# Designing a minibinder against a DUF7344 domain-containing protein

Target, a DUF7344 domain-containing protein: MSRPSFDDIFDLLSVERRRYAIHYLSKVPDGVATLDDLSEQVAAWETDTAVADVPDDFRRRVEASLHHTHLPRLADANVIDYDARSESVRYYGQPVLEEYAEHVAAMELPDQ

Starting binder: MSREEAKREMLEALREVMPEEDEAAAYLMVEFVLRTGDLEAVLEHLRRQGVEPPEAFEEVGRRYLAQ

A model of the two together, with the target as the first chain:
Amino acid sequence: MSRPSFDDIFDLLSVERRRYAIHYLSKVPDGVATLDDLSEQVAAWETDTAVADVPDDFRRRVEASLHHTHLPRLADANVIDYDARSESVRYYGQPVLEEYAEHVAAMELPDQ
Amino acid sequence: MSREEAKREMLEALREVMPEEDEAAAYLMVEFVLRTGDLEAVLEHLRRQGVEPPEAFEEVGRRYLAQ
Repeated sequence: MSRPSFDDIFDLLSVERRRYAIHYLSKVPDGVATLDDLSEQVAAWETDTAVADVPDDFRRRVEASLHHTHLPRLADANVIDYDARSESVRYYGQPVLEEYAEHVAAMELPDQ
Repeated sequence: MSREEAKREMLEALREVMPEEDEAAAYLMVEFVLRTGDLEAVLEHLRRQGVEPPEAFEEVGRRYLAQ
């Protein structure tokens, strides 16, 4: 299993929703999260709102795209493990991704 | 040459050839080189996108990695 190439990393990070997902996963204990918690926070960041204020239909669209597209894509790249049955995510850490995610979060997200 | 000096100079070089909205991409390119040492991967990526890598970007990258 070779290290991911620059093209692979760049392609993964070209999509805002995947950048937010990695940022969230890099901050949670042990890199473990549920699809529900991940979707909730990502949707809040994309709408620049508090979690409680995220429209339900938008949150469900974010959840669907993470479940069907983005988490499988990250898993295919060996960035995460995603169990679709339990909707459980495990992020193992990736030094280049973490450095980029930290930098982008400082520029794109409100100060946490 | 310090890491911070290399980072600053490489970012400035990329900004001259990339649109301002690509700042995150430039940051990723510089961080990838400095963390992995794989300057050639980034140079090849730029050329595939039709961008000639700035001489300053390549020169600083090589100098930092050789020390």

Every structure and every effect on binding described here comes from computation, not experiment.

## Trial 1

Mutating binder leucine 28 to phenylalanine and phenylalanine 32 to tryptophan gives a predicted gain, and the pair is kept. The starting design has no reliable docked position. Now, from the second helix, Phe28 lies against target Phe6, Ile9, Phe10, Leu13, Val96 and Tyr100, and Trp32 against target Ser5, Phe6, Ile9 and Val96. Larger aromatics probably cover this hydrophobic patch better.

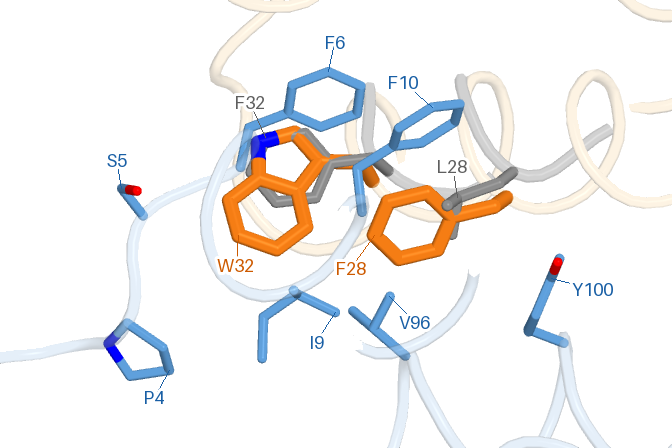
Leucine 28 to phenylalanine and phenylalanine 32 to tryptophan near target Phe6, Phe10 and Val96, with old side chains gray, new ones orange and target residues blue. Each close-up shows one of several predicted models, with close polar atoms joined by dashes; the text follows the consensus of the predictions, so the two can differ.

## Trial 2

With alanine 24 to glycine and arginine 35 to proline, the binder is predicted to bind worse and no longer docks convincingly. In the incumbent, Ala24 touches target Tyr100, while Arg35 rests on target Pro95 and Val96 and salt-bridges to Glu99. Both replacements give up side-chain contact and could destabilize the second helix.

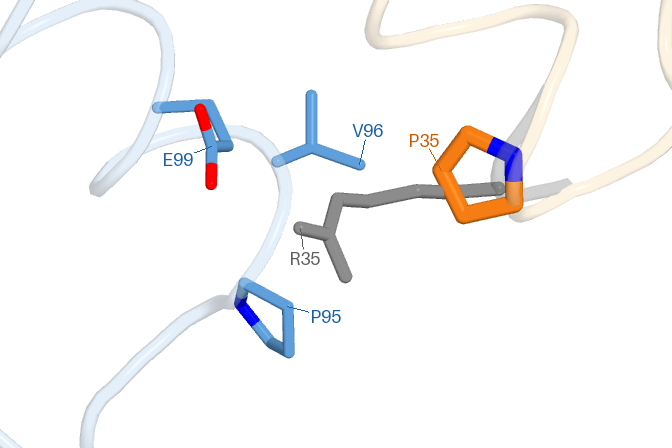
Arginine 35 to proline near target Pro95, Val96 and Glu99, with the variant overlaid on the earlier pose.

## Trial 3

Alanine 24 to methionine with phenylalanine 28 to isoleucine leaves predicted binding about level, so the incumbent stays. Met24 trades target Tyr100 for Arg19, Val104 and Glu108, while Ile28 retains only target Phe10 and Leu13. Binder Glu31 picks up target Tyr100. The added contacts may offset the missing ring.

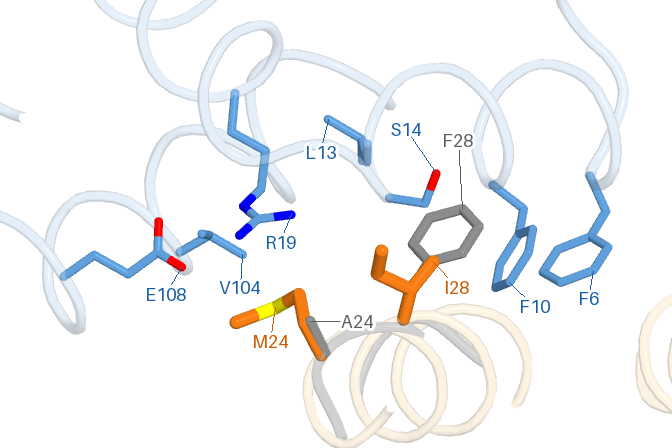
Phenylalanine 28 to isoleucine and alanine 24 to methionine near target Phe10, Leu13 and Val104, with the old binder overlaid on the new pose.

## Trial 4

Alanine 24 to valine alone makes no appreciable predicted difference and is not kept. Valine holds on to target Tyr100 and adds Arg19, Val104 and Glu108. The contacts do not explain why this wider reach brings no benefit.

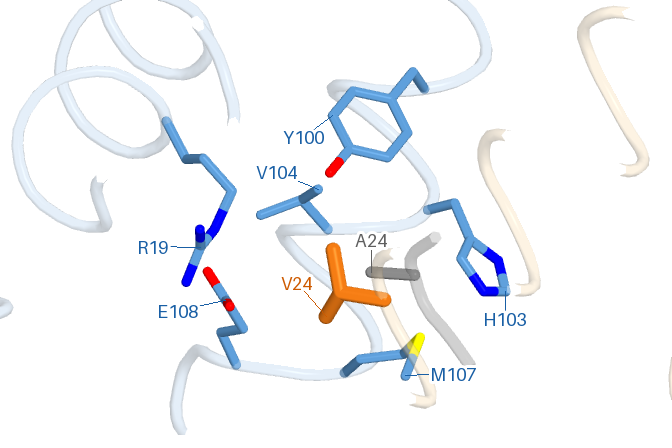
Alanine 24 to valine near target Arg19, Tyr100, Val104 and Glu108.

## Trial 5

Changing glutamate 31 to isoleucine is expected to make a stronger binder, which becomes the incumbent. Glu31 sits close to the like charge of target Glu99, whereas isoleucine packs against target Val96, Glu99 and Tyr100. Target Glu99 also gains a salt bridge from binder Arg3, plus a hydrogen bond and packing from binder Tyr27. Replacing repulsion with nonpolar contact likely explains the gain.

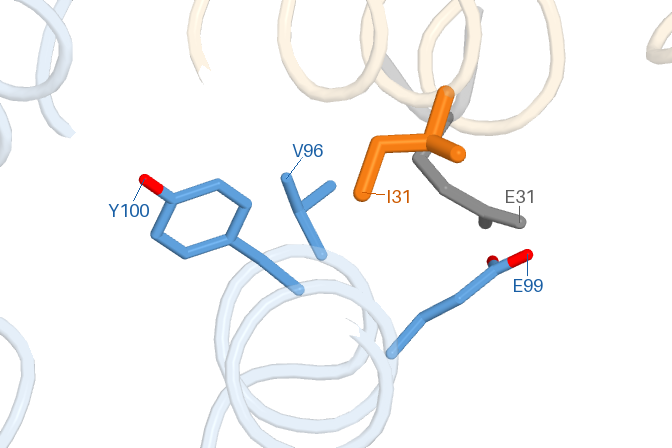
Glutamate 31 to isoleucine near target Val96, Glu99 and Tyr100.

## Trial 6

Glutamate 23 to proline with isoleucine 31 to leucine brings a predicted loss. Pro23 only grazes target Met107, against which the glutamate packs, while Leu31 keeps isoleucine's partners. Binder Tyr27 loses target Glu99, and binder His45 its hydrogen bond to target Asp7. Either mutation could be shifting the fit.

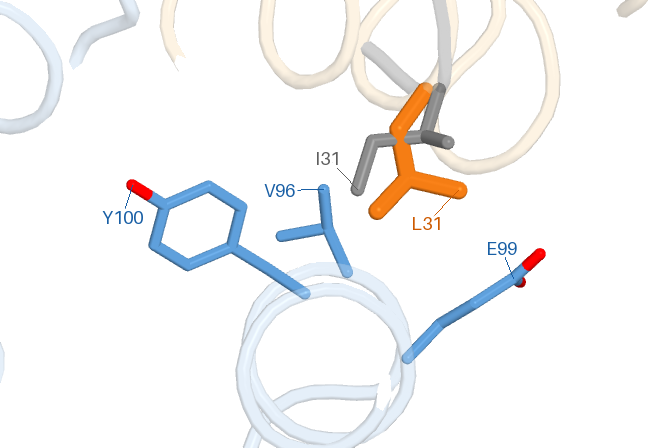
Isoleucine 31 to leucine near target Val96, Glu99 and Tyr100.

## Trial 7

The variant with tryptophan 32 to leucine and arginine 35 to leucine is predicted to bind far worse, with no dependable binding mode. It gives up both the broad ring over target Phe6, Ile9 and Val96 and the salt bridge to target Glu99. Hydrophobicity alone seems insufficient at this end of the helix.

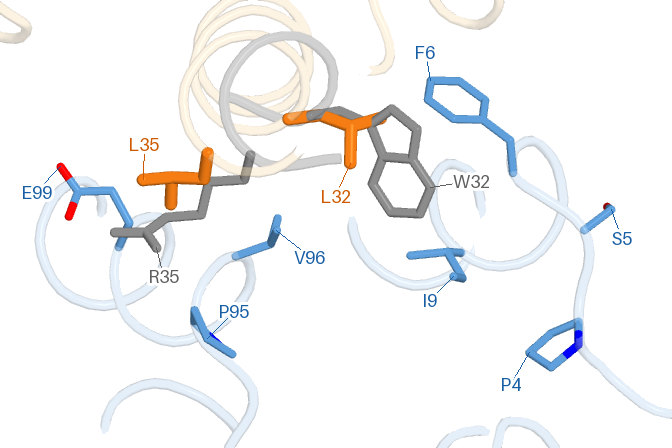
Tryptophan 32 to leucine and arginine 35 to leucine near target Phe6, Val96 and Glu99.

## Trial 8

Glutamate 23 to arginine and tyrosine 27 to arginine yield what is expected to be a weaker binder. Position 23 lets go of target Met107. Arg27 touches target His103 and Met107 but lacks tyrosine's contacts with Glu99 and Tyr100, and binder Ala24 also leaves target Tyr100. Reduced packing around that ring may contribute.

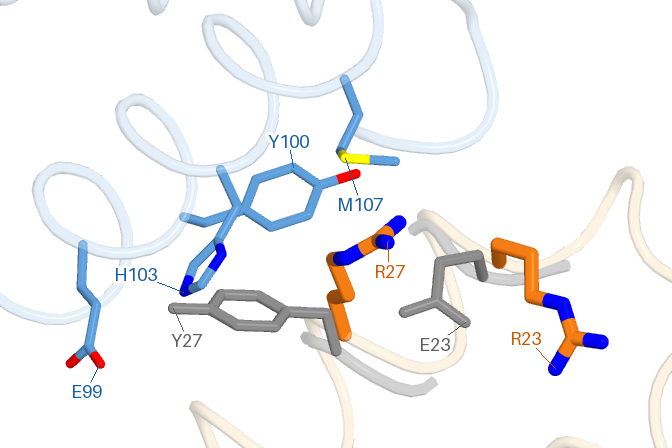
Tyrosine 27 to arginine and glutamate 23 to arginine near target Glu99, Tyr100, His103 and Met107.

## Trial 9

A large predicted loss follows tryptophan 32 to valine with histidine 45 to tyrosine, and the docking becomes uncertain. Valine probably cannot cover tryptophan's patch. On the third helix, the incumbent's His45 lies against target Phe6 and Phe10 and hydrogen-bonds to Asp7, an arrangement the longer tyrosine may not reproduce.

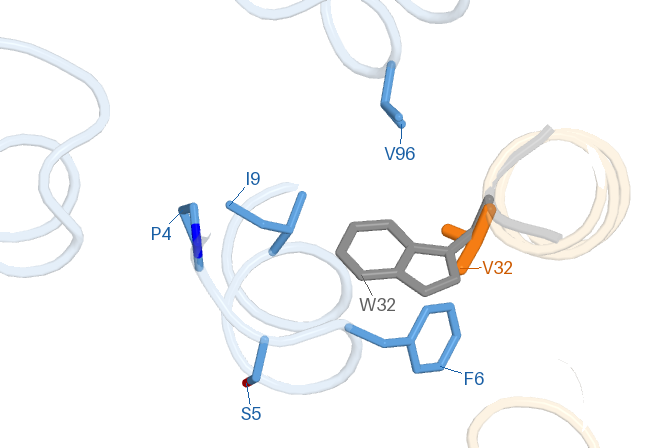
Tryptophan 32 to valine near target Phe6, Ile9 and Val96, with the variant overlaid on the earlier pose.

## Trial 10

Alanine 41 to isoleucine, on the third helix, is predicted to bind worse. Both side chains touch target Phe6, but binder Tyr27 and His45 lose their hydrogen bonds to target Glu99 and Asp7, and binder Trp32 leaves target Ser5. The extra bulk may nudge the binder out of position.

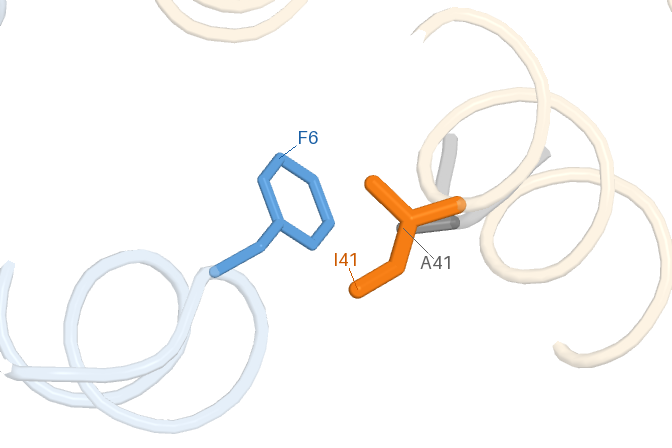
Alanine 41 to isoleucine beside target Phe6.

## Trial 11

Tyrosine 27 to glutamate with tryptophan 32 to tyrosine produces a predicted loss. Glu27 hydrogen-bonds to target His103 but abandons Glu99 and Tyr100. Tyr32 hydrogen-bonds to the backbone of target Phe6 but leaves Ser5 and Ile9. Binder Ala24 swaps packing on target Tyr100 for a backbone hydrogen bond, and binder Ala41 loses target Phe6. The new polar bonds apparently do not repay the lost packing.

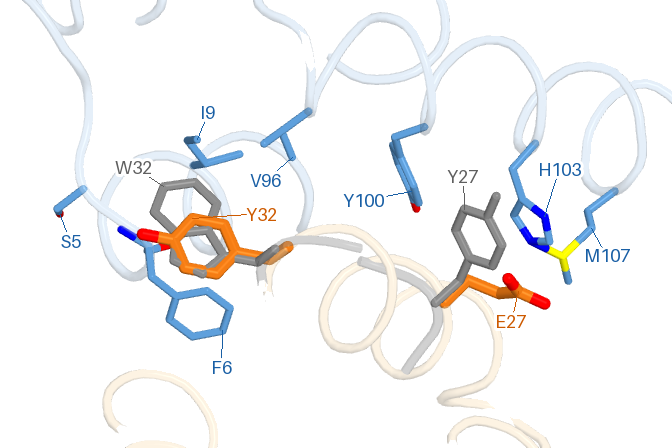
Tryptophan 32 to tyrosine and tyrosine 27 to glutamate near target Phe6, Val96 and His103.

## Trial 12

Alanine 25 to leucine with alanine 41 to serine gives a large predicted gain, and both enter the incumbent. Ala25 touches only target Phe10, while leucine also reaches Leu13 and Ser14. Ser41 stays small and keeps target Phe6. Binder Tyr27 shifts from target Glu99 to Met107. Leucine extending the hydrophobic core is a plausible cause, though neither mutation is tested alone.

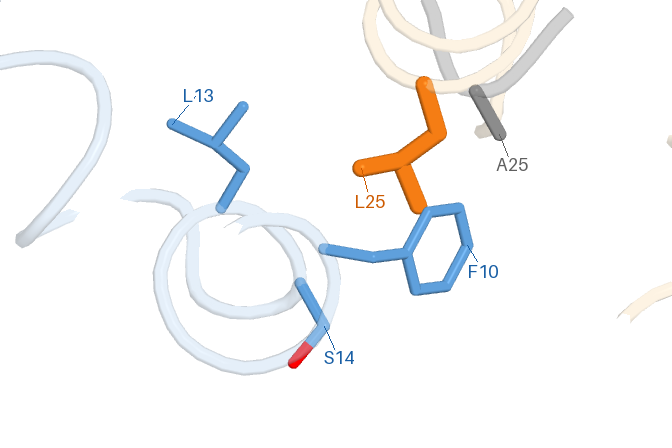
Alanine 25 to leucine near target Phe10, Leu13 and Ser14.

## Trial 13

Tyrosine 27 to glutamate and valine 42 to phenylalanine are expected to make a much weaker binder, one without a trustworthy pose. A charge replaces the ring lying on target His103 and Met107, and a bulky aromatic may crowd target Phe6, which Val42 already touches.

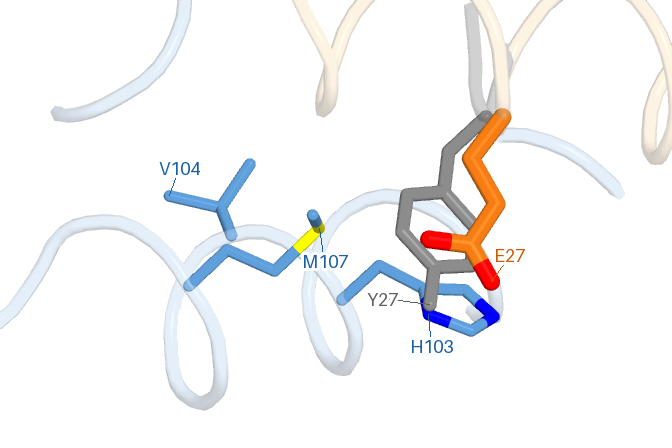
Tyrosine 27 to glutamate near target His103, Val104 and Met107.

## Trial 14

With alanine 24 to valine and tyrosine 27 to methionine, the design is predicted to bind better and replaces the incumbent. Val24 keeps target Val104 and Glu108 and exchanges Tyr100 for Arg19 and Met107. Met27 preserves tyrosine's contacts with target His103 and Met107. Since valine was neutral in trial 4, the gain may depend on flexible methionine or on the mutations kept since then.

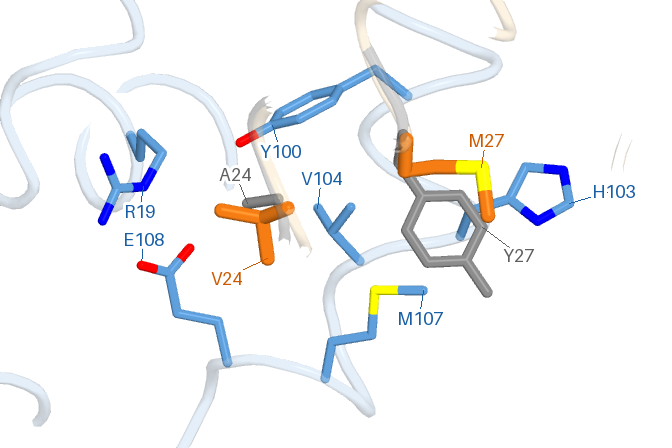
Alanine 24 to valine and tyrosine 27 to methionine near target Arg19, His103, Val104 and Met107.

## Trial 15

Valine 24 to alanine with valine 42 to arginine causes a large predicted loss. Ala24 touches target Phe10 in place of valine's partners, and Arg42 still meets target Phe6. Binder Lys7 leaves target His103, binder Leu25 moves from target Leu13 to Phe6, and binder Glu4 nears the like-charged target Glu99. The binder appears to reseat, perhaps because a long charged side chain suits position 42 poorly.

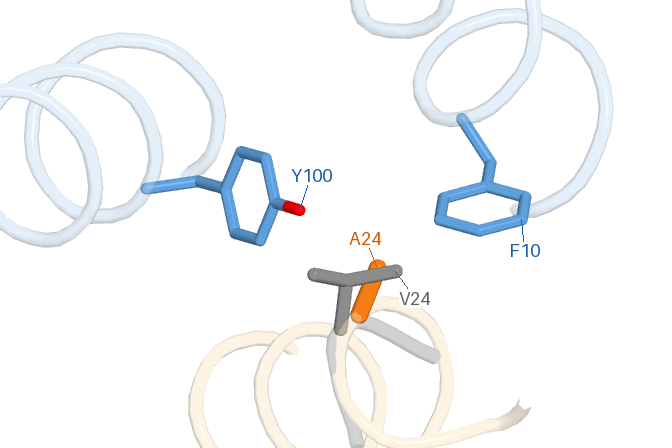
Valine 24 to alanine near target Phe10 and Tyr100, with the old binder overlaid on the new pose.

## Trial 16

The combination of arginine 35 to isoleucine and valine 42 to glutamate is predicted to bind far worse. Ile35 packs against target Pro95, Val96 and Glu99 but cannot form the salt bridge, and Glu42 puts a charge against target Phe6. Again binder Lys7 loses target His103 and binder Glu4 approaches target Glu99. This repeated shift points toward charge at position 42, without isolating it.

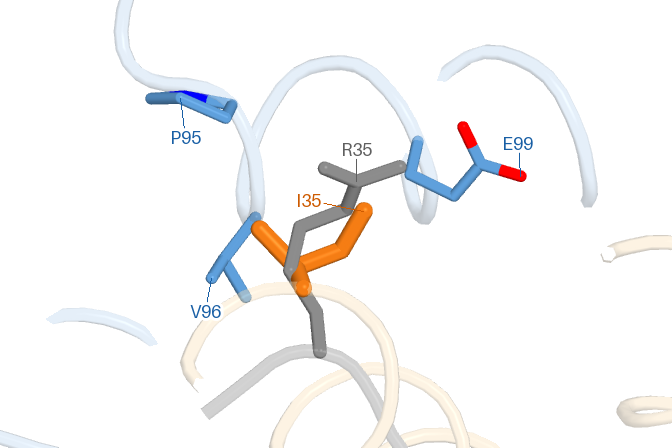
Arginine 35 to isoleucine near target Pro95, Val96 and Glu99.

## Trial 17

Leucine 25 to glutamine with threonine 36 to valine is expected to be a much weaker binder. Gln25 keeps target Phe10 but loses Leu13 and Ser14, while Val36 firms up threonine's faint contact with target Val96. Binder Val24 slides from target Val104 to Tyr100, and binder Trp32 regains target Ile9. A polar amide in the hydrophobic core is the likelier cost.

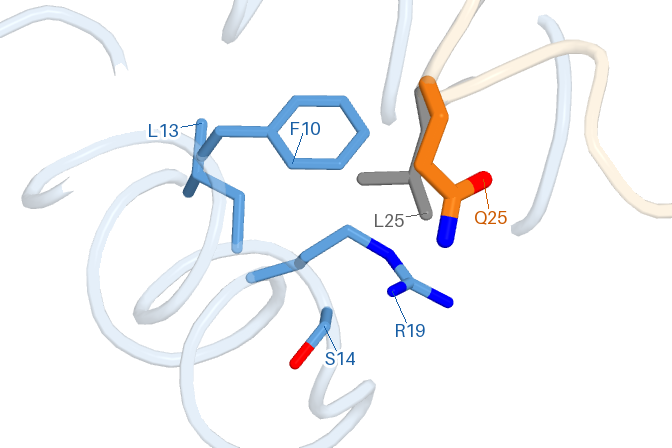
Leucine 25 to glutamine near target Phe10, Leu13 and Ser14.

## What the target wants

The best design is the incumbent from trial 14, confidently docked and predicted to bind far better than the start: MSREEAKREMLEALREVMPEEDEVLAMFMVIWVLRTGDLESVLEHLRRQGVEPPEAFEEVGRRYLAQ

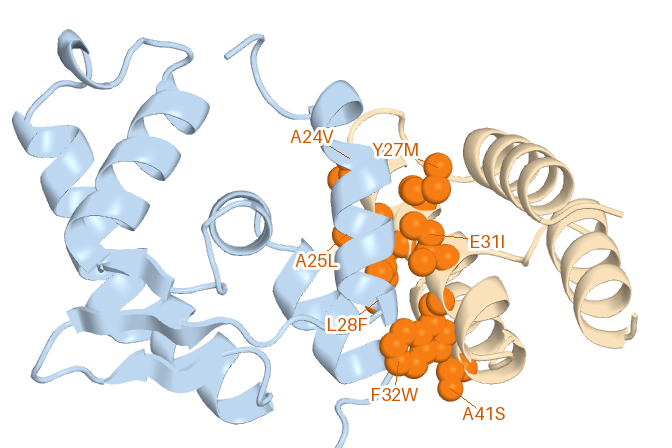
The final complex, with the target pale blue, the binder pale orange and side chains that differ from the start as orange spheres.

The predictions favor a nonpolar helix face over target Phe6, Ile9, Phe10, Leu13, Val96 and Tyr100. Binder Leu25, Phe28, Ile31 and Trp32 carry this core, although isoleucine at 28 is tolerated alongside Met24. Binder Val24 and Met27 extend it toward target His103, Val104 and Met107. Beside target Phe6, the predictions favor compact side chains at binder positions 41 and 42.

At the rim, the modelled interface pairs target Glu99 with binder Arg3, Lys7 and Arg35, and target Asp7 with binder His45 and Arg48.

The clearest things to avoid, from single mutations, are an acid at binder position 31 and bulk at 41. Paired mutations, with less certain blame, also argue against shrinking Trp32, removing Arg35, polarity at 25, charge at 27 or 42, and proline or glycine in the second helix.